The starting design was a 68-residue minibinder set against a GNAT family N-acetyltransferase from Hyphomonas sp.

Target sequence: MTATKIRPAGLDDLAALLELEESFPEVDRFDARTWRRLLAGKALTLVHETPRGIDAAAVLLFRAGSSTARLYSISVATSARGQGLGGRLLAACEEHARQRGSARMRLEVRSTNSSAHRLYEASGYRVIAALESYYPDGEAAHRMEKVLIASSDGAP

Starting design: MEEEELRRYFEALKRYLEERFEDVEYEYDPETREYYAWFFANGTFIEISLRYENGEVVAKYLIRPGVQ

The two are predicted to dock like this:
Amino acid sequence: MTATKIRPAGLDDLAALLELEESFPEVDRFDARTWRRLLAGKALTLVHETPRGIDAAAVLLFRAGSSTARLYSISVATSARGQGLGGRLLAACEEHARQRGSARMRLEVRSTNSSAHRLYEASGYRVIAALESYYPDGEAAHRMEKVLIASSDGAP
Amino acid sequence: MEEEELRRYFEALKRYLEERFEDVEYEYDPETREYYAWFFANGTFIEISLRYENGEVVAKYLIRPGVQ
Repeated sequence: MTATKIRPAGLDDLAALLELEESFPEVDRFDARTWRRLLAGKALTLVHETPRGIDAAAVLLFRAGSSTARLYSISVATSARGQGLGGRLLAACEEHARQRGSARMRLEVRSTNSSAHRLYEASGYRVIAALESYYPDGEAAHRMEKVLIASSDGAP
Repeated sequence: MEEEELRRYFEALKRYLEERFEDVEYEYDPETREYYAWFFANGTFIEISLRYENGEVVAKYLIRPGVQ
């Protein structure tokens, strides 16, 4: 019924993922080899599929022995921005993390990225740290976190 | 000779990384004759490649924090 869906990425999505990389300087882009490794590894990549192709992706990280999932990235093609797609993709990441048993989701965001900050706050994330000089250009990050599964152990 | 020197540098890199990071992954690409190590550290993607270039071992780095 819907013309679009959010699903795990596969190797057939490689060309679309490379096109989303065009928002980065060429020297910092993941190439096809790196994406193939990510798709084969422990990271979970979700894509938003449309009849015209993939226009958004998110990368979610898990670590054995940890109940914290990490949202590594959300990328939305410029032509697809402004339609709530970032929020839908974020919710899908949270559901996948819940299904894998993650108790919380954590991320870093540039301290100056007010639109991403608003998205995360509206989605129930809160700032838990400020990290100075986190990005290569010296910009600070805010670390934000959302509880996915409430803990009953009582430690504040 | 070049291949053995490159392999020795890569084995040293591998020991260094395994002492400091978890879940480091490795690959050798026989077509480009490059060794790769890649991992996530505190949410940042790091890839290091080694190859022989102009008579010496050269390392290249890709360091990429997450994006929104």

The binder laid its β-sheet against the target helix carrying R33, T34, R37 and L38, with aromatic side chains making much of the contact and acidic ones meeting target R33, R37, K42 and R63. Its C-terminal tail ran past target Y135 and P136, then paired backbone to backbone with the target strand at Y72 and I74. All structures and outcomes here were computed, with no measured affinities behind them.

The first variant combined G43Y, R64Q and P65W, and was predicted to be harmless. Binder Q64 lost the arginine's salt bridge to target E21, while W65 kept the proline's contacts and added target Y134. Binder Y43 settled against target R70, R106 and E108. Gains and losses may have cancelled, and the starting design stayed.

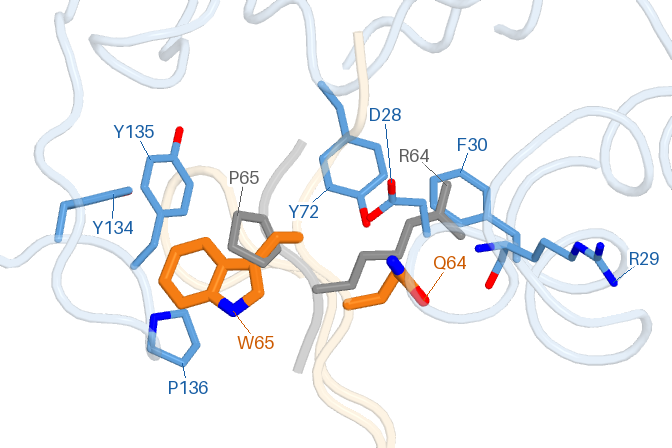
R64Q and P65W near target F30, Y72 and Y134 to P136, with old side chains gray, new ones orange and target residues blue. Dashes in these pictures mark polar contacts in a single prediction; the text counts only contacts that most of the models share.

E22S, D23L and F40I together were predicted to be very harmful. No reliable binding arrangement emerged. The original acids had paired with target R63 and K42, and binder F40 had rested on target L38, L61 and Y72, but the blame could not be divided among them.

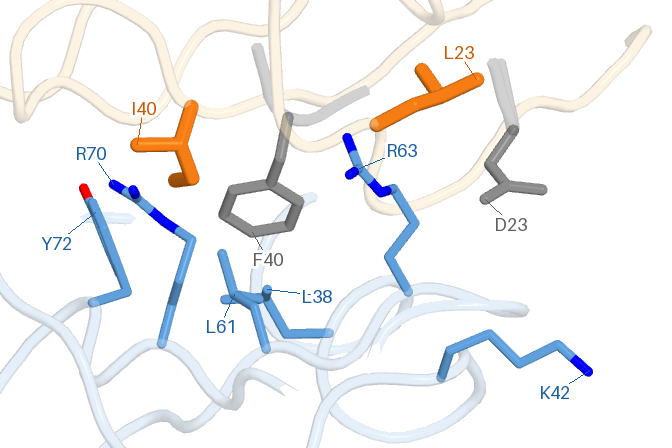
F40I and D23L with target L38, K42, L61, R63 and Y72.

Pairing F40Q with N42Y was also predicted to do great harm. Again the binder could not be placed with confidence. A polar glutamine plausibly suited the greasy patch around target L38 and L61 poorly, though the bulky tyrosine in the neighboring binder loop could also have contributed.

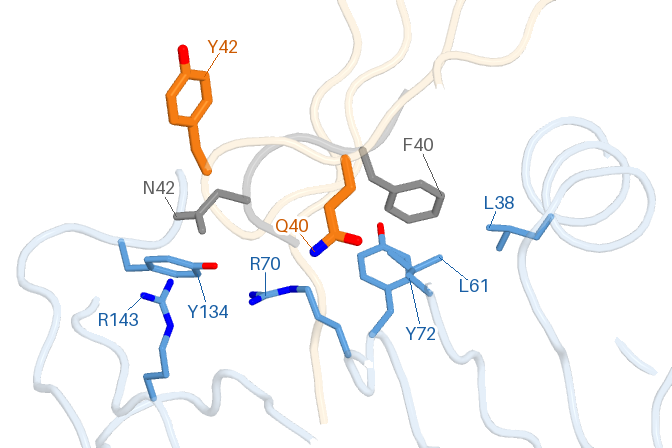
F40Q and N42Y with target L38, L61, R70, Y72 and Y134.

The combination of F40I, F45Y and L62E came out as harmless in the prediction. Binder I40 retained only target L61, and E62 traded packing on target D28 and F30 for a spot near the like-charged D31. New hydrogen bonds, including one from binder Y45 to target R37, may have compensated. F40I was thus tolerable in this company, but nothing was carried forward.

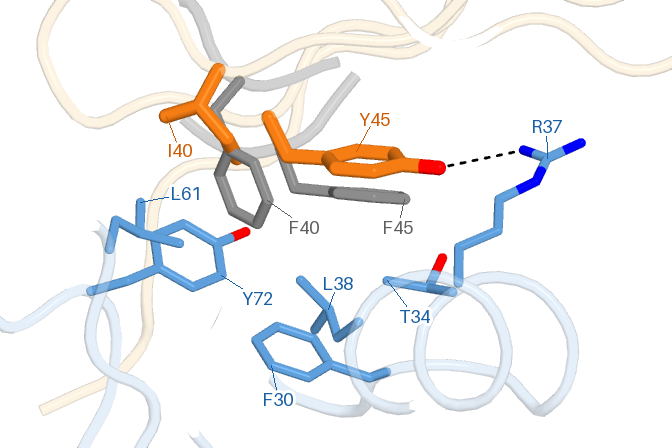
F45Y and F40I with target F30, T34, R37, L38, L61 and Y72.

V67R alone was predicted to be helpful. The valine had leaned on target F24. The arginine kept the backbone pairing with target Y72 and I74, lay against F30, formed a salt bridge with E21, and hydrogen-bonded to S73 and the backbone of D28. A long, positive side chain apparently suited this acidic, partly aromatic pocket, and the variant became the best design so far.

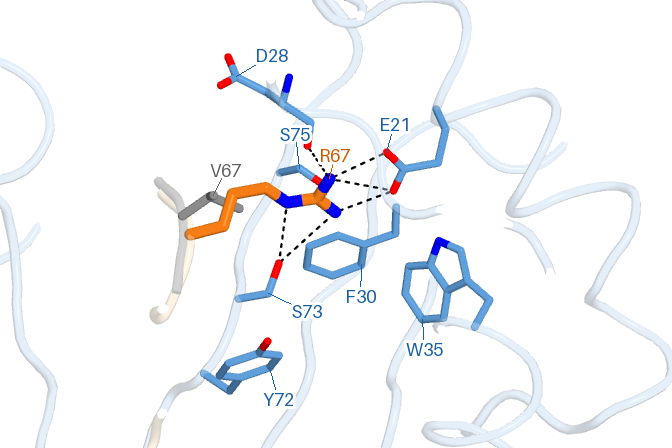
V67R with target E21, D28, F30, Y72 and S73.

For T44V, E47M and R67S together, the prediction was harmful. Binder S67 preserved the backbone pairing but lost the arginine's polar links, and M47 gave up salt bridges to target R33 and R37. Binder V44 packed against target Y134, which apparently did not make up for the missing charges.

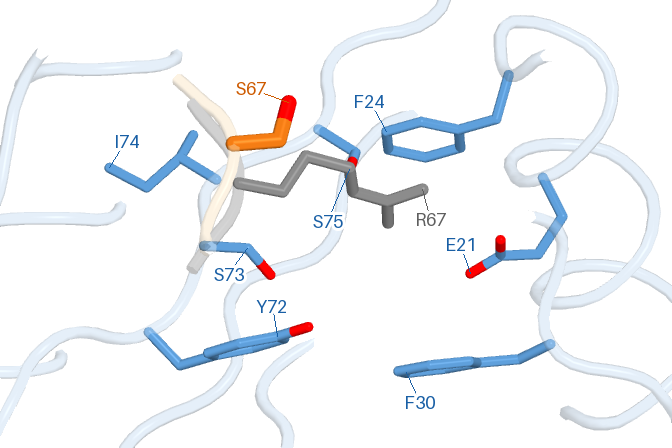
R67S with target E21, F24, F30 and Y72 to S75.

On its own, F45Y was predicted to be harmless. The ring stayed on target Y72 and exchanged its contact with T34 for a hydrogen bond to R37. This looked like an even trade, and the phenylalanine remained.

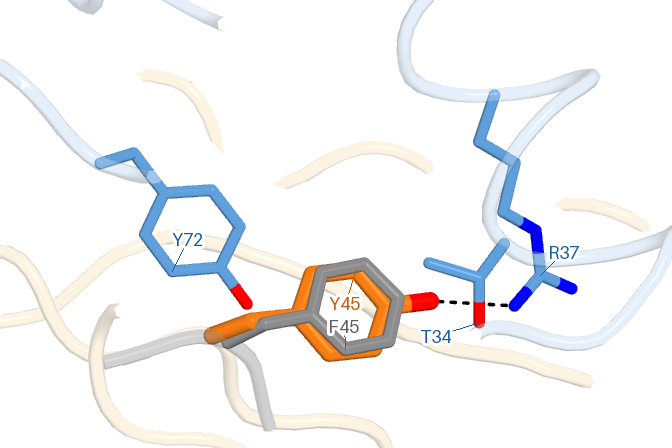
F45Y with target T34, R37 and Y72.

The single replacement D23P was predicted to be severely harmful. The aspartate's salt bridge to target K42 vanished, and the proline found no lasting partner. Binder E47 also lost its bridge to target R37, so proline's rigid backbone may have shifted the sheet as well as removing a charge.

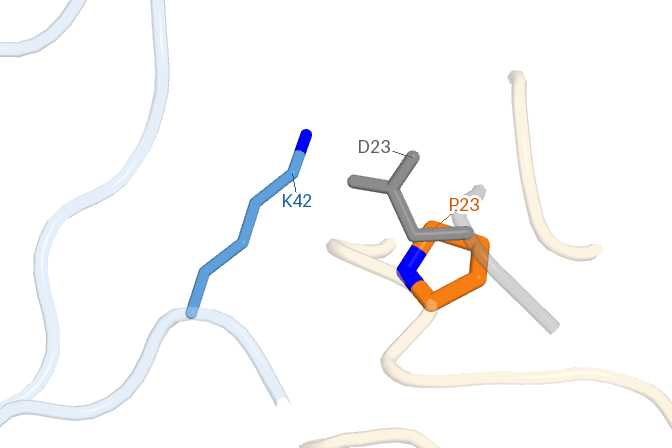
D23P beside target K42.

A variant carrying E22L, R64F and Q68H was likewise predicted to be very harmful. Binder F64 kept only a backbone hydrogen bond to target Y72, losing the arginine's links to R29, F30, D31 and T34. Binder H68 actually gained contacts around target L71 and I74, and position 22 only grazed target R63 before and after. The loss at 64 was a plausible cause, although glutamine had been tolerated there in a different combination.

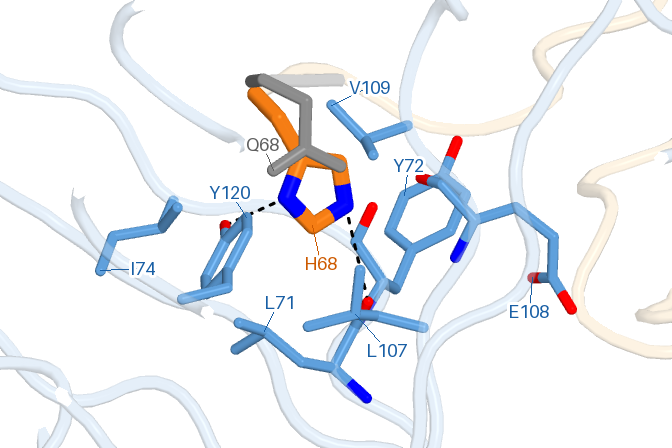
Q68H with target L71, Y72, I74, E108, V109 and Y120.

F45W with Q68N was predicted to help. The larger ring at binder 45 spread over target R37, L38 and Y72. The shorter N68 kept the hydrogen bond to the backbone of target E108 and added bonds to the backbones of L71 and I74, perhaps seating the tail more snugly. Neither replacement was tested alone, and both entered the best design so far.

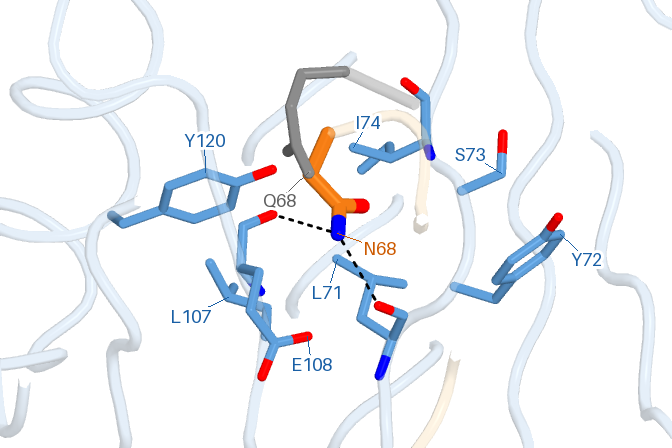
Q68N with target L71, I74, E108 and Y120.

Great harm was predicted for Y36I with P65I. Binder I36 scarcely reached target R33 and R37, where the tyrosine had packed, and I65 lost target Y134. Binder R67 also lost its backbone pairing with target Y72, suggesting that the tail had slipped.

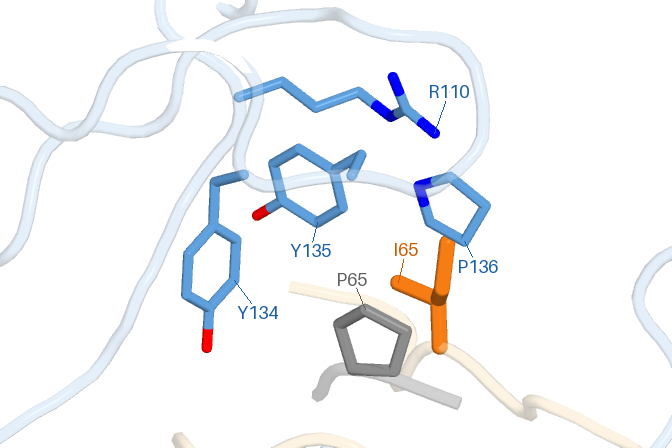
P65I with target R110, Y134, Y135 and P136.

P65E by itself was predicted to be strongly harmful. The glutamate gained a salt bridge to target R110 but left Y134 and P136, and binder R67 again came unpaired from target Y72. A new charge pair was apparently a poor substitute for a ring resting on this target loop.

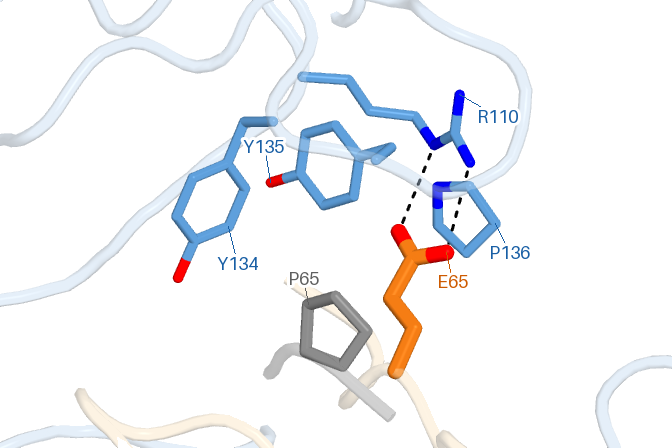
P65E with target R110, Y134, Y135 and P136.

Together, N42D, W45Y and G66A were predicted to be helpful. Binder D42 kept its backbone hydrogen bond to target R70 and added salt bridges to R70 and R143. Binder A66 packed on target Y72, which the glycine had only brushed, and its backbone bonded to Y134. Binder Y45 stayed on target Y72, dropped L38 and hydrogen-bonded to R37. The credit could not be separated, and all three joined the best design so far.

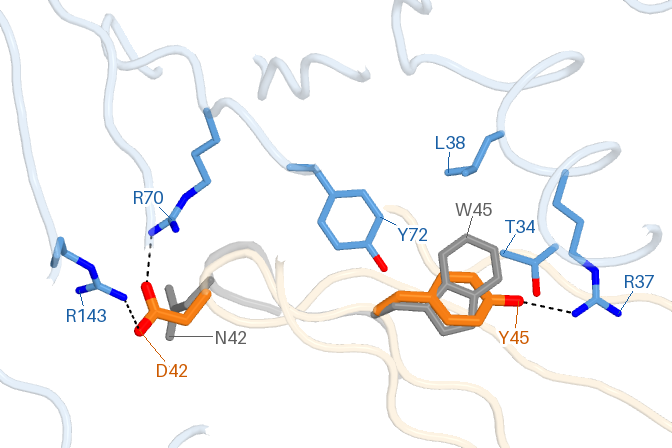
W45Y and N42D with target R37, L38, R70, Y72 and R143.

D23R plus P65V was predicted to be harmful. Binder R23 put a positive charge beside target K42, where there had been a salt bridge, and V65 lost contact with target P136. Either could have mattered, since both echoed earlier setbacks at these positions.

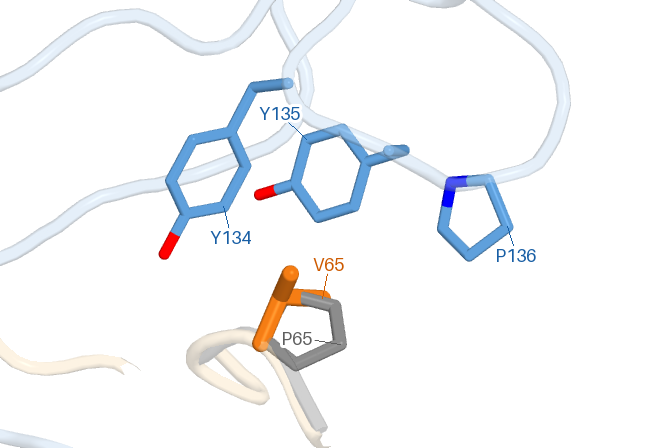
P65V with target Y134, Y135 and P136.

The prediction for E47W alone was very harmful. The tryptophan hardly met target R37, which the glutamate had held in a salt bridge. Hydrogen bonds from binder Y45 to target R37 and from binder Y36 to target R33 went too, suggesting that the acid had helped organize this basic patch.

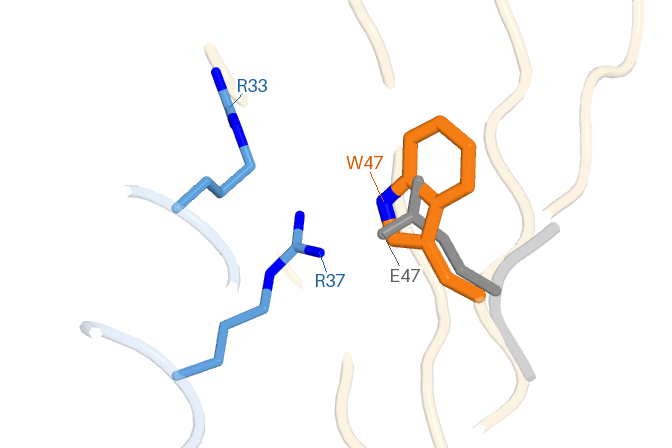
E47W with target R33 and R37.

Y36M, F40L and G43N in combination were predicted to do major harm. Binder M36 still touched target R33 but lost the tyrosine's hydrogen bond, while L40 kept target L61 and let go of L38, Y72 and R63. Binder N43 made new hydrogen bonds to target E108 and the backbone of L71, apparently too little to offset the loss of the aromatic rings.

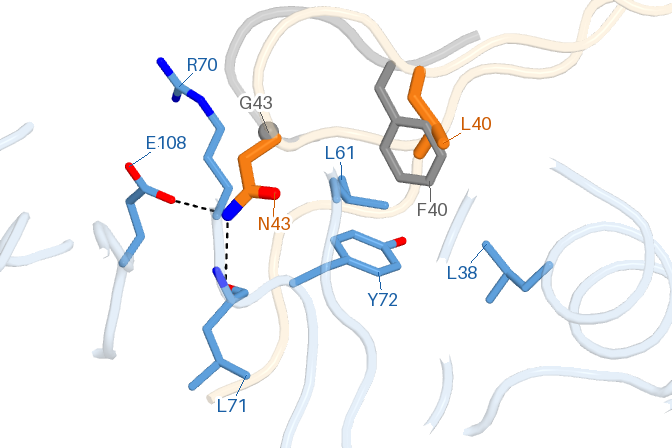
G43N and F40L with target L38, L61, R70, L71, Y72 and E108.

The best design overall carried N42D, F45Y, G66A, V67R and Q68N. It was predicted to be far better than the start, with a confidently modelled interface.

Final design: MEEEELRRYFEALKRYLEERFEDVEYEYDPETREYYAWFFADGTYIEISLRYENGEVVAKYLIRPARN

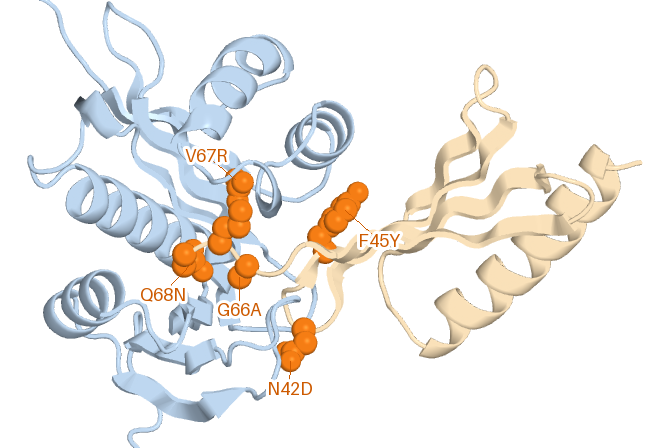
The whole final complex, with the target pale blue, the binder pale orange and side chains that differ from the start as orange spheres.

For this target, the predictions favored a binder tail paired with the strand at target Y72 and I74. The clearest single gain was arginine at binder 67, reaching target E21 and D28. Around it, the favored tail had proline at 65 against target Y134 to P136, alanine at 66, and asparagine at 68 bonding to target backbone, though the last two were only introduced in combinations. Arginine at binder 64 was well connected but not always essential.

Elsewhere, the predictions favored acids facing the target's basic residues: binder D23 at target K42, binder E47 at target R37 and, less certainly, binder D42 at target R70 and R143. Aromatic rings suited binder 36 beside target R33, and binder 40 and 45 around target L38, L61 and Y72. Position 45 accepted phenylalanine, tyrosine or tryptophan, while variants that removed the ring at 40 fared badly in all but one case.

The things to avoid were removing the acids at binder 23 or 47, shortening the arginine at 67, and putting glutamate or, probably, a branched aliphatic residue at 65, where only tryptophan appeared in a tolerated variant. New contacts often failed to pay when they came at the cost of these charge pairs or the tail's backbone pairing.